Mutating a minibinder against FAM72A

The starting design is a 76-residue minibinder that lays two helices against a patch of strands and loops on the vertebrate protein FAM72A.

Target sequence: MSAGSWTFADRCVSVLFCKFCQQVLSSRGMKAVLLADAETDLYSTDLPPTSTVDFIGNCYHTEMCKCKLMNVACLKCGNVVGYHVIAPCKPCLFSCNNGHFWMFHSKAVFGIDRFDSSGMKLLLCS

Starting design: PKMTREEFRALQEALAEAINAWQRGEMSAEEFEEFARREGGPELAELVRRLVENPSGDRAEEIAEIFRWVNENAEQ

Predicted complex (target, then binder):
Amino acid sequence: MSAGSWTFADRCVSVLFCKFCQQVLSSRGMKAVLLADAETDLYSTDLPPTSTVDFIGNCYHTEMCKCKLMNVACLKCGNVVGYHVIAPCKPCLFSCNNGHFWMFHSKAVFGIDRFDSSGMKLLLCS
Amino acid sequence: PKMTREEFRALQEALAEAINAWQRGEMSAEEFEEFARREGGPELAELVRRLVENPSGDRAEEIAEIFRWVNENAEQ
């Protein structure tokens, strides 16, 4: 787990569901890949999911960077589904574009692509 | 008989991919329903049929029902 440098795997915007209880967690999920390790898959969002998740446990740091992190759990079922970057370190702040500081583990959520307002085309991040 | 944890994880992933493929026009509704019947029998096929027959852009409840069914049919 890391707040490190991320890039989007594609431009699709997804609805994210809790794998455990199927609660909608976010309507603006975007699949992201850690730049230092392309095998780490996460979803990120720039829209705080504070109505569907809450913080659990204590703040922590990773060995790889000094970002201050806190785990988040689904408000409906209580399972840990991801983490929030409380305070990015300077290197991560420079690489974190667009304010994507809420992360969801691919083991804990699944994403379903959204359609645009017409209902006929996929919603893409601009 | 319930599916193993590995079978559950594989089906959950395959089903999410199938939903997305169907939404993108890469899989027909008929192909998607046939996939569901093959993987989960008539119950899963019925849930998928309800999803594909919902014309709205917000299909969250139908999608949640599908994954709830998958979860209920797995070893806990």
């Amino acid at each position: 787990m890391s707040a490190g440098s991320w890039t989007f795997a594609d431009r699709c915007v997804s609805v994210l569901f809790c794998k455990f209880c199927q609660q909608v967690l976010s309507s603006r999920g975007m699949k992201a890949v850690l730049l230092a390790d392309a095998e780490t898959d996460l979803y990120s969002t720039d829209l705080p999911p504070t109505s569907t998740v809450d913080f659990i446990g204590n703040c922590y740091h990773t060995e790889m960077c000094k970002c201050k992190l806190m785990n988040v759990a689904c408000l409906k079922c209580g399972n840990v589904v991801g983490y929030h970057v409380i305070a990015p370190c300077k290197p991560c702040l420079f690489s974190c574009n667009n304010g994507h500081f809420w992360m969801f583990h691919s083991k804990a959520v699944f994403g379903i692509d959204r359609f645009d307002s017409s209902g006929m085309k996929l919603l893409l991040c601009s | 008989p319930k599916m193993t944890r590995e079978e559950f994880r594989a089906l959950q992933e395959a089903l999410a991919e199938a939903i997305n493929a169907w939404q993108r026009g890469e899989m027909s509704a008929e192909e998607f329903e046939e996939f569901a019947r093959r993987e989960g029998g008539p119950e899963l096929a019925e849930l998928v049929r309800r999803l594909v027959e919902n014309p709205s852009g917000d299909r969250a409840e139908e999608i949640a029902e599908i994954f709830r069914w998958v979860n209920e049919n797995a070893e806990q």

On binder helix 1, Gln12 rests against target Lys19 and Ile19 against target Ile112. Binder Asn20 and Gln23 hydrogen-bond to a target strand's backbone, and binder Arg24 forms a salt bridge with target Asp113. From helix 4, Ala60, Ile63 and Phe67 cover the target's hydrophobic Phe17, Phe110 and Ile112.

All structures and outcomes here come from computing and comparing models, not from measurement. Each trial mutates the parent, meaning the best binder design so far, and is judged against it.

Trial 1. What is the effect of tyrosine in place of Gln12?

Prediction: The mutation is expected to be deleterious. The helix 1 glutamine lies against target Lys19, but the variant cannot be placed reliably, leaving its contacts unknown. The ring may be too bulky here.

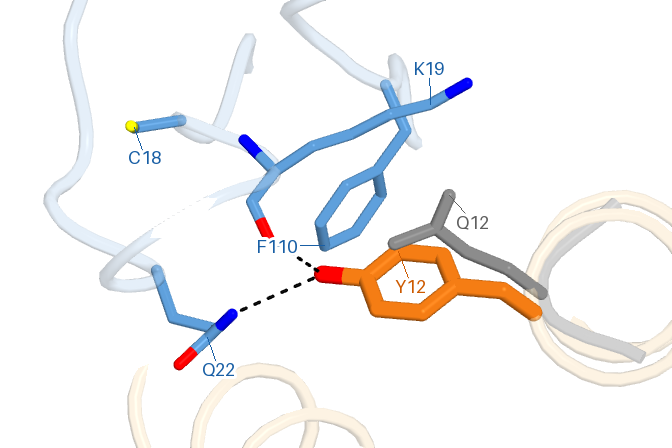
Tyrosine (orange) in place of Gln12 (gray), with target Cys18, Lys19, Gln22 and Phe110 (blue). Dashes in these pictures mark polar contacts in a single prediction; the text goes by what most predictions agree on, which may be fewer bonds.

Trial 2. What does leucine in place of Ala60 do?

Prediction: It is predicted to be beneficial and is carried forward. This helix 4 position trades target Phe17 for Val15 and Arg114, suggesting that a longer hydrophobic side chain reaches more surface. Binder Phe67 picks up target Phe17, while in the binder's loop Asp58 gains a salt bridge to target Arg114 and Arg59 a hydrogen bond to the backbone of target Gly119.

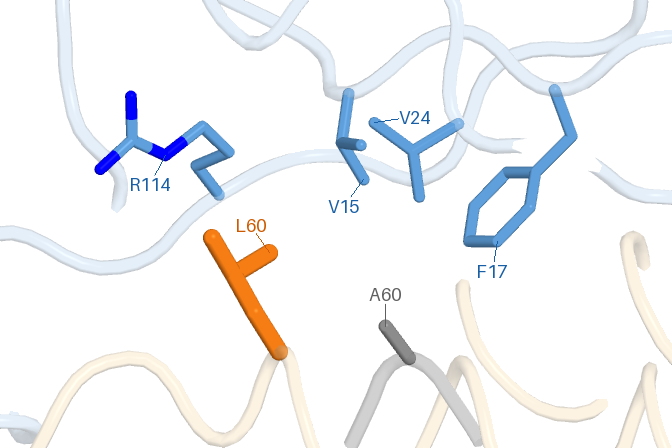
Leucine in place of Ala60, with target Val15, Phe17, Val24 and Arg114.

Trial 3. How does leucine in place of Arg9 fare?

Prediction: A strongly deleterious effect is predicted. The helix 1 arginine only grazes target Phe20, and leucine only grazes target Lys19. Yet the binder shifts, losing contacts from helix 4 to target Arg114 and Gln22. The faint local contacts do not explain why.

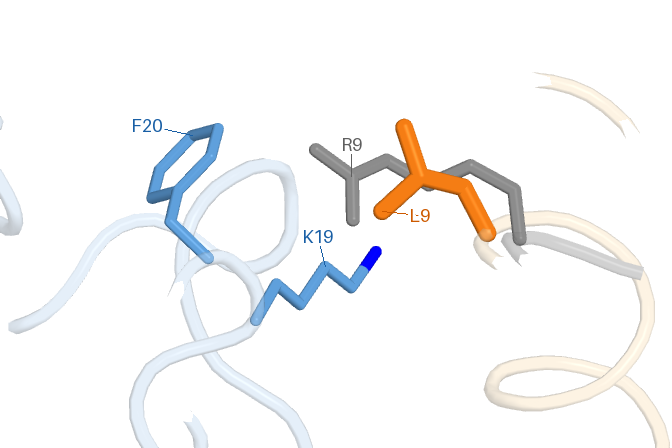
Leucine in place of Arg9, with target Lys19 and Phe20.

Trial 4. What follows from methionine in place of Gln12?

Prediction: This is modelled as deleterious. Glutamine touches target Lys19 and Phe110 and hydrogen-bonds to the former's backbone. Methionine lies against target Gln22 and Phe110, so it may take up room without offering that bond in return.

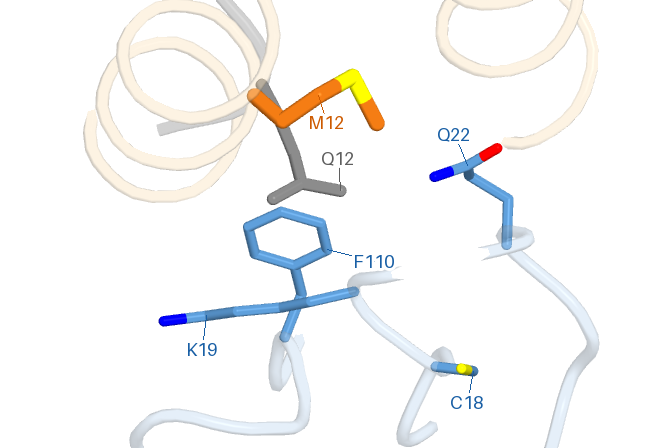
Methionine in place of Gln12, with target Lys19, Gln22 and Phe110.

Trial 5. What happens with alanine in place of Arg59?

Prediction: The mutation is predicted to be strongly deleterious. From the binder's loop, arginine leans on target Phe115 and hydrogen-bonds to the backbone of target Gly119. The alanine variant has no dependable placement, which suggests that these contacts help anchor the binder.

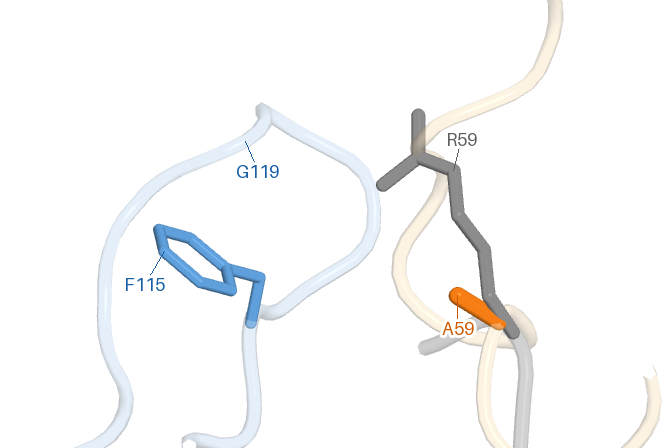
Alanine in place of Arg59, with target Phe115 and Gly119.

Trial 6. What is the effect of glycine in place of Gln12?

Prediction: Glycine is predicted to be strongly beneficial and joins the parent. The hydrogen bond to target Lys19 goes, and glycine merely brushes target Gln22 and Phe110. However, binder Phe8 now reaches target Cys21 and makes a backbone hydrogen bond to target Gln22, while binder Glu13 meets target Lys19. Removing the side chain probably lets helix 1 settle closer, outweighing contacts lost by binder Asp58, Leu60 and Ile63.

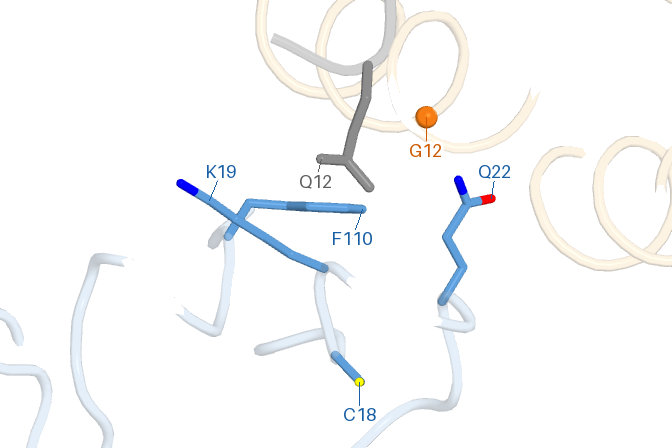
Glycine in place of Gln12, with target Lys19, Gln22 and Phe110.

Trial 7. What comes of alanine in place of Phe8, with phenylalanine in place of both Leu11 and Ile19?

Prediction: Together these helix 1 mutations are expected to be beneficial, and all three are kept. Position 8 gives up most of its contact with target Cys21 and Gln22, position 11 still has no lasting partner, and position 19 stays on target Ile112. Binder Leu60 and Ile63 gain contact with target Val15. The hydrophobic face may sit better, but no single mutation can be credited.

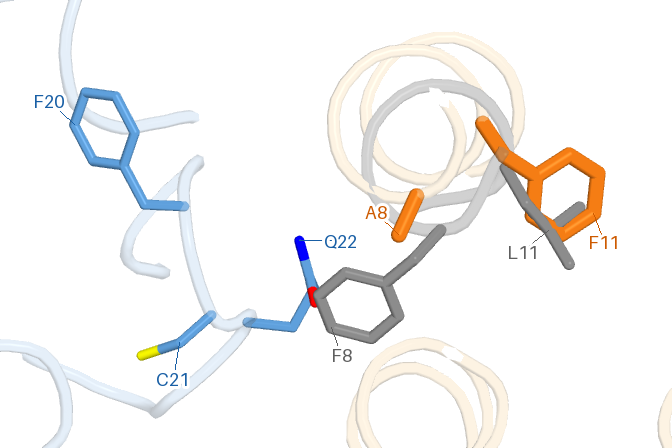
Alanine in place of Phe8 and phenylalanine in place of Leu11, with target Phe20, Cys21 and Gln22.

Trial 8. What about phenylalanine in place of Arg9, tyrosine in place of Phe19 and proline in place of Gln23?

Prediction: The set is computed to be strongly deleterious. All three positions keep their packing partners, but position 23 loses its hydrogen bond to the backbone of target Asp113. Proline may also distort helix 1, although its share cannot be separated.

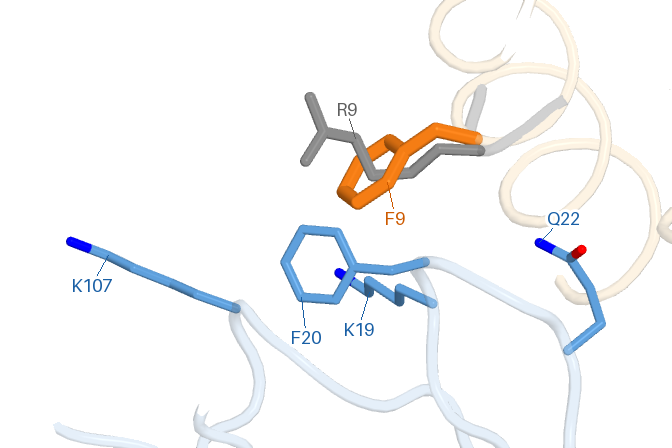
Phenylalanine in place of Arg9, with target Lys19, Phe20, Gln22 and Lys107.

Trial 9. How do serine in place of Phe19, glutamine in place of Asn20 and aspartate in place of Asn71 fare?

Prediction: The predicted effect is neutral, so the parent stays. Serine nearly loses target Ile112. Glutamine drops the hydrogen bond to target Gly111 but bonds to both backbone and side chain of target Asp113. Aspartate exchanges target Cys21 for a salt bridge with target Lys76. Gains and losses may cancel.

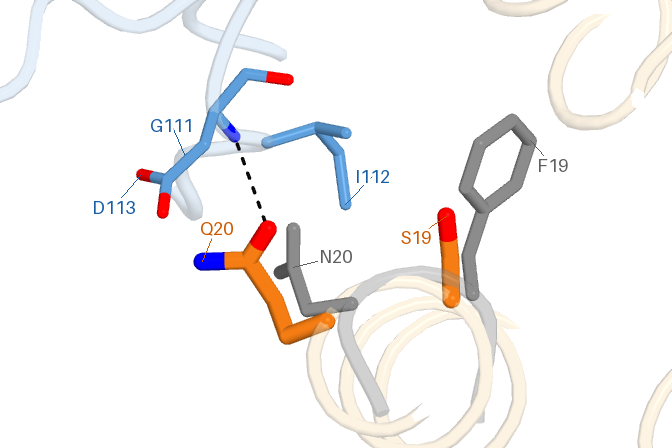
Glutamine in place of Asn20 and serine in place of Phe19, with target Gly111, Ile112 and Asp113.

Trial 10. What does aspartate in place of Asn71 do alone?

Prediction: It is predicted to be neutral and is not kept. This helix 4 position again swaps contact with target Cys21 for a salt bridge to target Lys76. Perhaps the charge pair only repays the cost of shedding water.

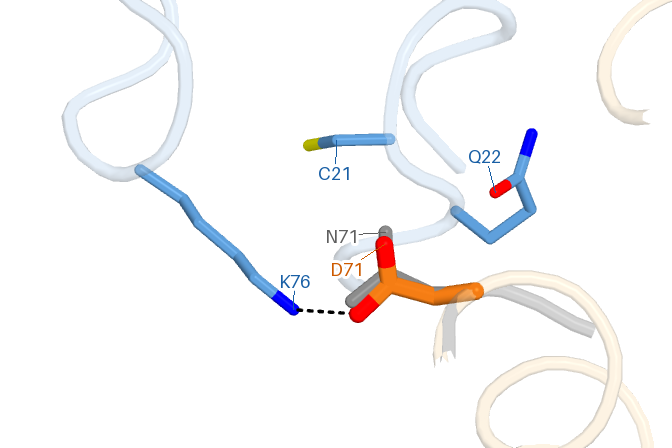
Aspartate in place of Asn71, with target Cys21, Gln22 and Lys76.

Trial 11. What follows from methionine in place of both Phe19 and Ile63, with tryptophan in place of Asn20?

Prediction: The combination is modelled as neutral, leaving the parent unchanged. All three positions still touch target Ile112. Tryptophan keeps the hydrogen bond to target Gly111 but not Asp113, and position 63 leaves target Val15 and Phe17. New contacts, including binder Trp22 against target Phe115, may compensate.

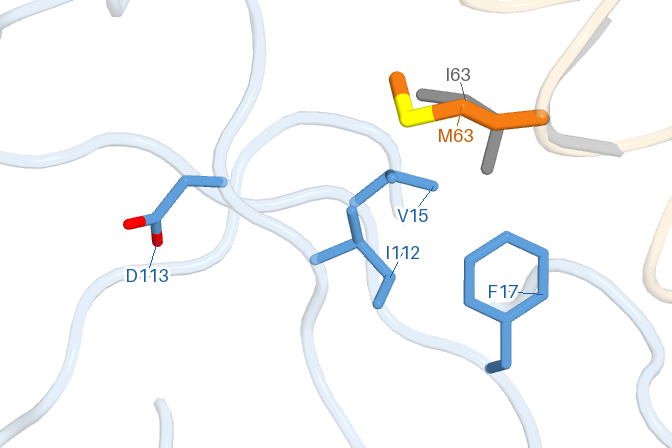
Methionine in place of Ile63, with target Val15, Phe17, Ile112 and Asp113.

Trial 12. What happens with tyrosine in place of Arg9, leucine in place of Ala16 and aspartate in place of Arg59?

Prediction: These are expected to be strongly deleterious together. In the parent, Arg9 meets target Lys19 and Phe20, Ala16 meets target Phe110, and Arg59 holds target Phe115 and Gly119. The variant yields no trustworthy arrangement. Losing Arg59 is a plausible contributor, given trial 5, but is not isolated here.

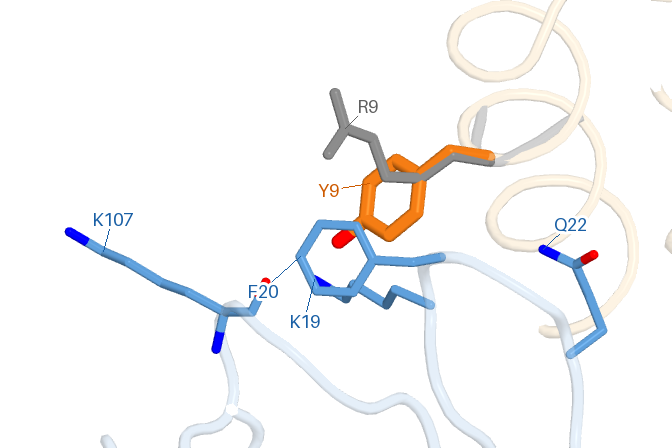
Tyrosine in place of Arg9, overlaid on the parent's pose, with target Lys19, Phe20, Gln22 and Lys107.

Trial 13. How does histidine in place of Gly12 fare?

Prediction: The computed effect is strongly deleterious. Where glycine skims target Phe110, histidine presses against it and target Lys19. Binder Glu13, Arg59 and Leu60 lose contacts with target Lys19, Gly119 and Arg114 respectively, so filling this space appears to unseat other parts of the interface.

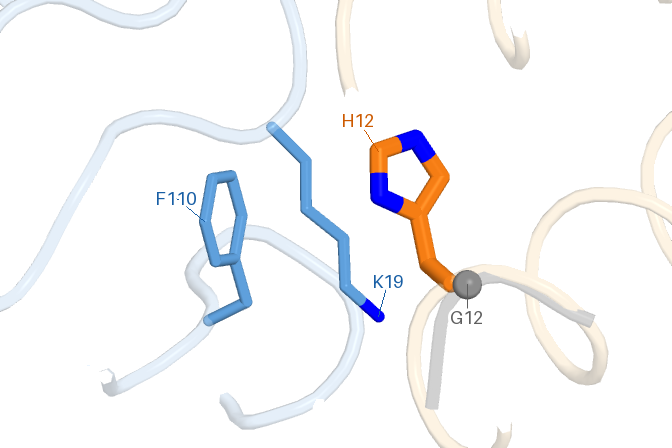
Histidine in place of Gly12, the parent overlaid on the new pose, with target Lys19 and Phe110.

Trial 14. What comes of glutamate in place of Arg9, tyrosine in place of Asn20 and methionine in place of Ile63?

Prediction: A neutral result is predicted, and none is kept. Glutamate retains target Phe20 but not Lys19. Tyrosine hydrogen-bonds to target Asp113, giving up asparagine's bonds to the strand backbone. Methionine stays on target Ile112 and trades target Val15 and Phe17 for Phe115. In this company, at least, position 9 seems not to require arginine.

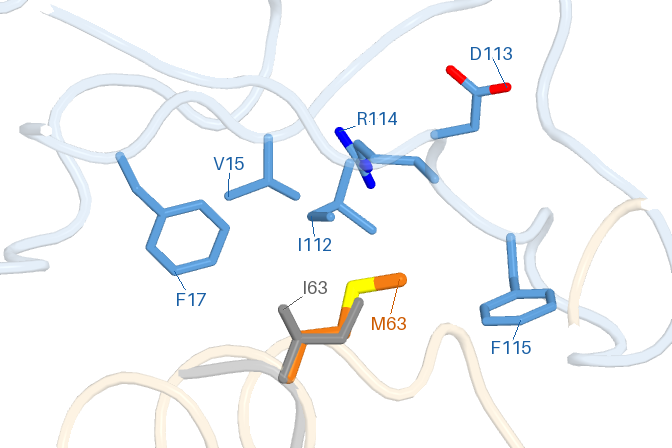
Methionine in place of Ile63, with target Val15, Phe17, Ile112 and Phe115.

Trial 15. What is the effect of valine in place of Gly57?

Prediction: Valine is expected to be neutral, so glycine stays. This loop position adds contact with target Ser117 and keeps its hydrogen bond to target Gly119. That bond joins two backbones, which may explain why the side chain matters little.

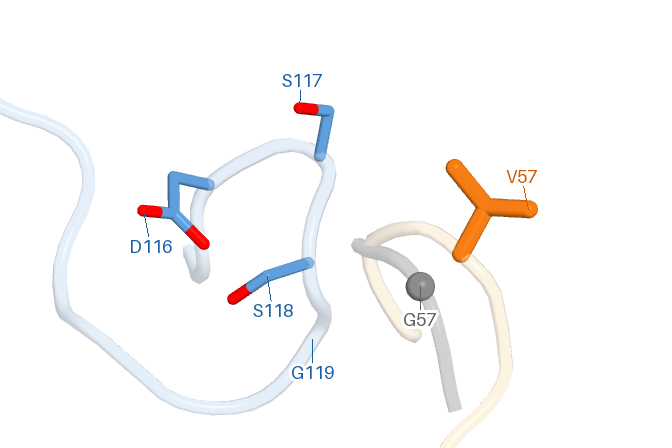
Valine in place of Gly57, with target Asp116, Ser117, Ser118 and Gly119.

Trial 16. What does serine in place of Asp58 do?

Prediction: It is computed to be neutral and is not carried forward. From the binder's loop, aspartate only skirts target Arg114 through Ser117, and serine is similarly peripheral at target Phe115 and Asp116. The negative charge seems dispensable in this parent.

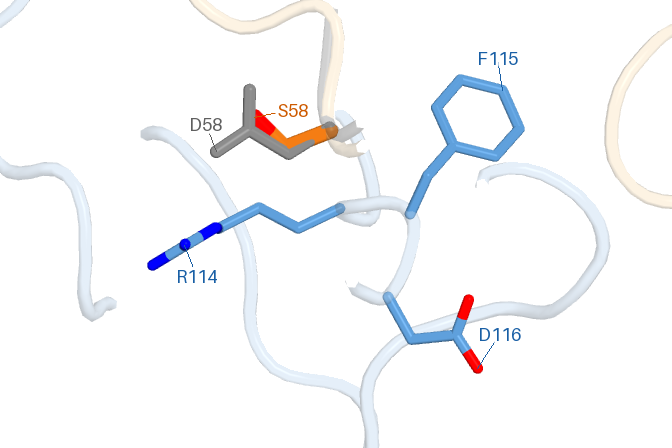
Serine in place of Asp58, with target Arg114, Phe115 and Asp116.

Trial 17. What about tyrosine in place of Ala16?

Prediction: The mutation is predicted to be deleterious. Tyrosine keeps alanine's contact with target Phe110, adds target Ile112 and hydrogen-bonds to the backbone of target Gly111. However, binder Arg9 and Glu13 both lose target Lys19, salt bridge included. The large ring may prop that end of helix 1 away.

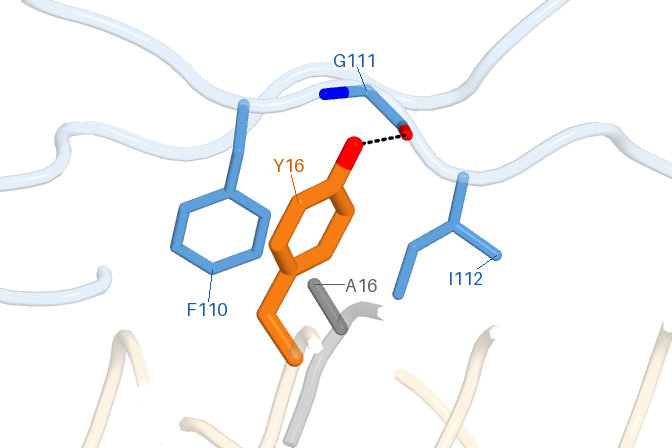
Tyrosine in place of Ala16, with target Phe110, Gly111 and Ile112.

Trial 18. What follows from asparagine in place of Asp58?

Prediction: A strongly deleterious outcome is predicted. Aspartate's light contact with the target loop disappears and the binder moves. Its Glu13 loses the salt bridge to target Lys19, and its Asn20 loses target Ile112 and the bond to target Asp113. Since serine is tolerated, charge loss alone is an unlikely cause, and the local contacts offer no explanation.

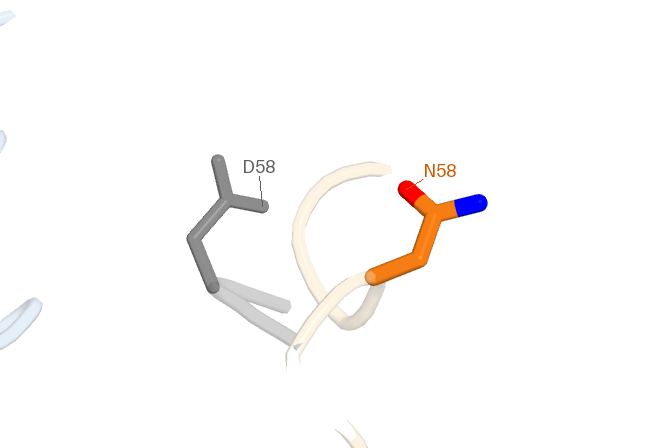
Asparagine in place of Asp58, with the parent overlaid on the new pose.

Trial 19. How does glutamine in place of both Glu13 and Gly57 fare, with histidine in place of Asn20?

Prediction: The set is modelled as neutral, and the parent stands. Position 13 still touches target Lys19, without the salt bridge. Histidine keeps the hydrogen bond to target Gly111 but not Asp113, and position 57 loses its bond to target Gly119. Added contacts with target Phe115 and Met120 may offset these losses.

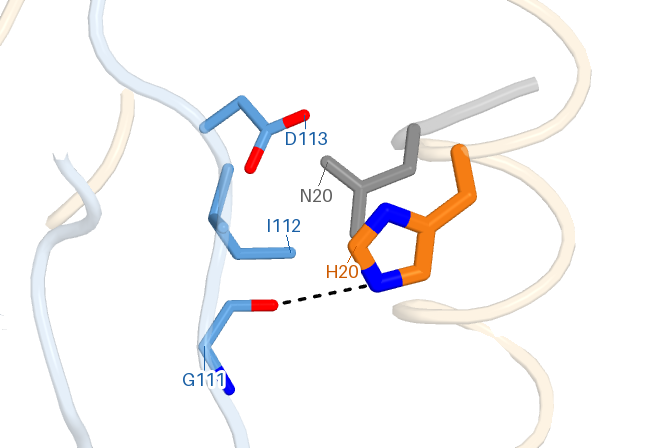
Histidine in place of Asn20, with target Gly111, Ile112 and Asp113.

The best design overall is that of trial 7, carrying Ala8, Phe11, Gly12, Phe19 and Leu60. Together these mutations are predicted to be strongly beneficial relative to the start, and the interface is modelled with confidence.

Final design: PKMTREEARAFGEALAEAFNAWQRGEMSAEEFEEFARREGGPELAELVRRLVENPSGDRLEEIAEIFRWVNENAEQ

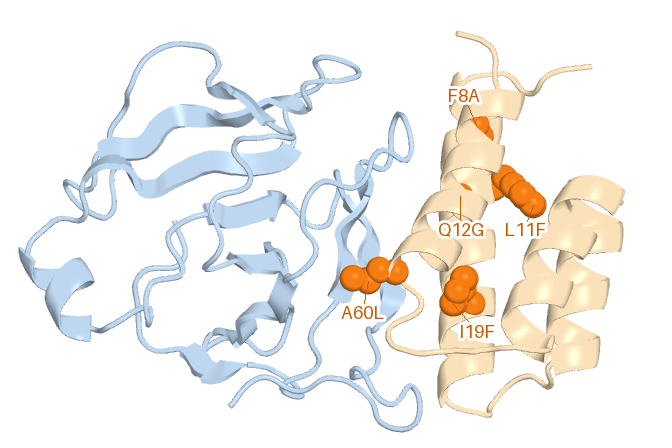
The final complex, with the target pale blue, the binder pale orange and side chains that differ from the start as orange spheres.

The predictions favor a binder whose helix 1 stays small opposite target Phe110, with glycine at position 12 and alanine at 16. Around the target's Val15, Phe17, Phe110 and Ile112 they favor a hydrophobic face, supplied by binder Phe19, Leu60, Ile63 and Phe67, of which only Leu60 has a separately shown benefit. In the binder's loop they favor Arg59, which is long enough to lie on target Phe115 and donate a hydrogen bond to target Gly119.

Polar binder residues complete the modelled interface: Asn20 and Gln23 bond to the target's strand backbone, and Glu13 pairs with target Lys19. Binder positions 13, 19, 20 and 63 tolerate alternatives within certain combinations, and 57 and 71 do so singly, without predicted gain. The predictions argue against bulk at binder positions 12 and 16, removal of Arg59, leucine at 9, asparagine at 58 and, less certainly, proline at 23. An added contact is worth little if it appears to unseat the rest of the binder.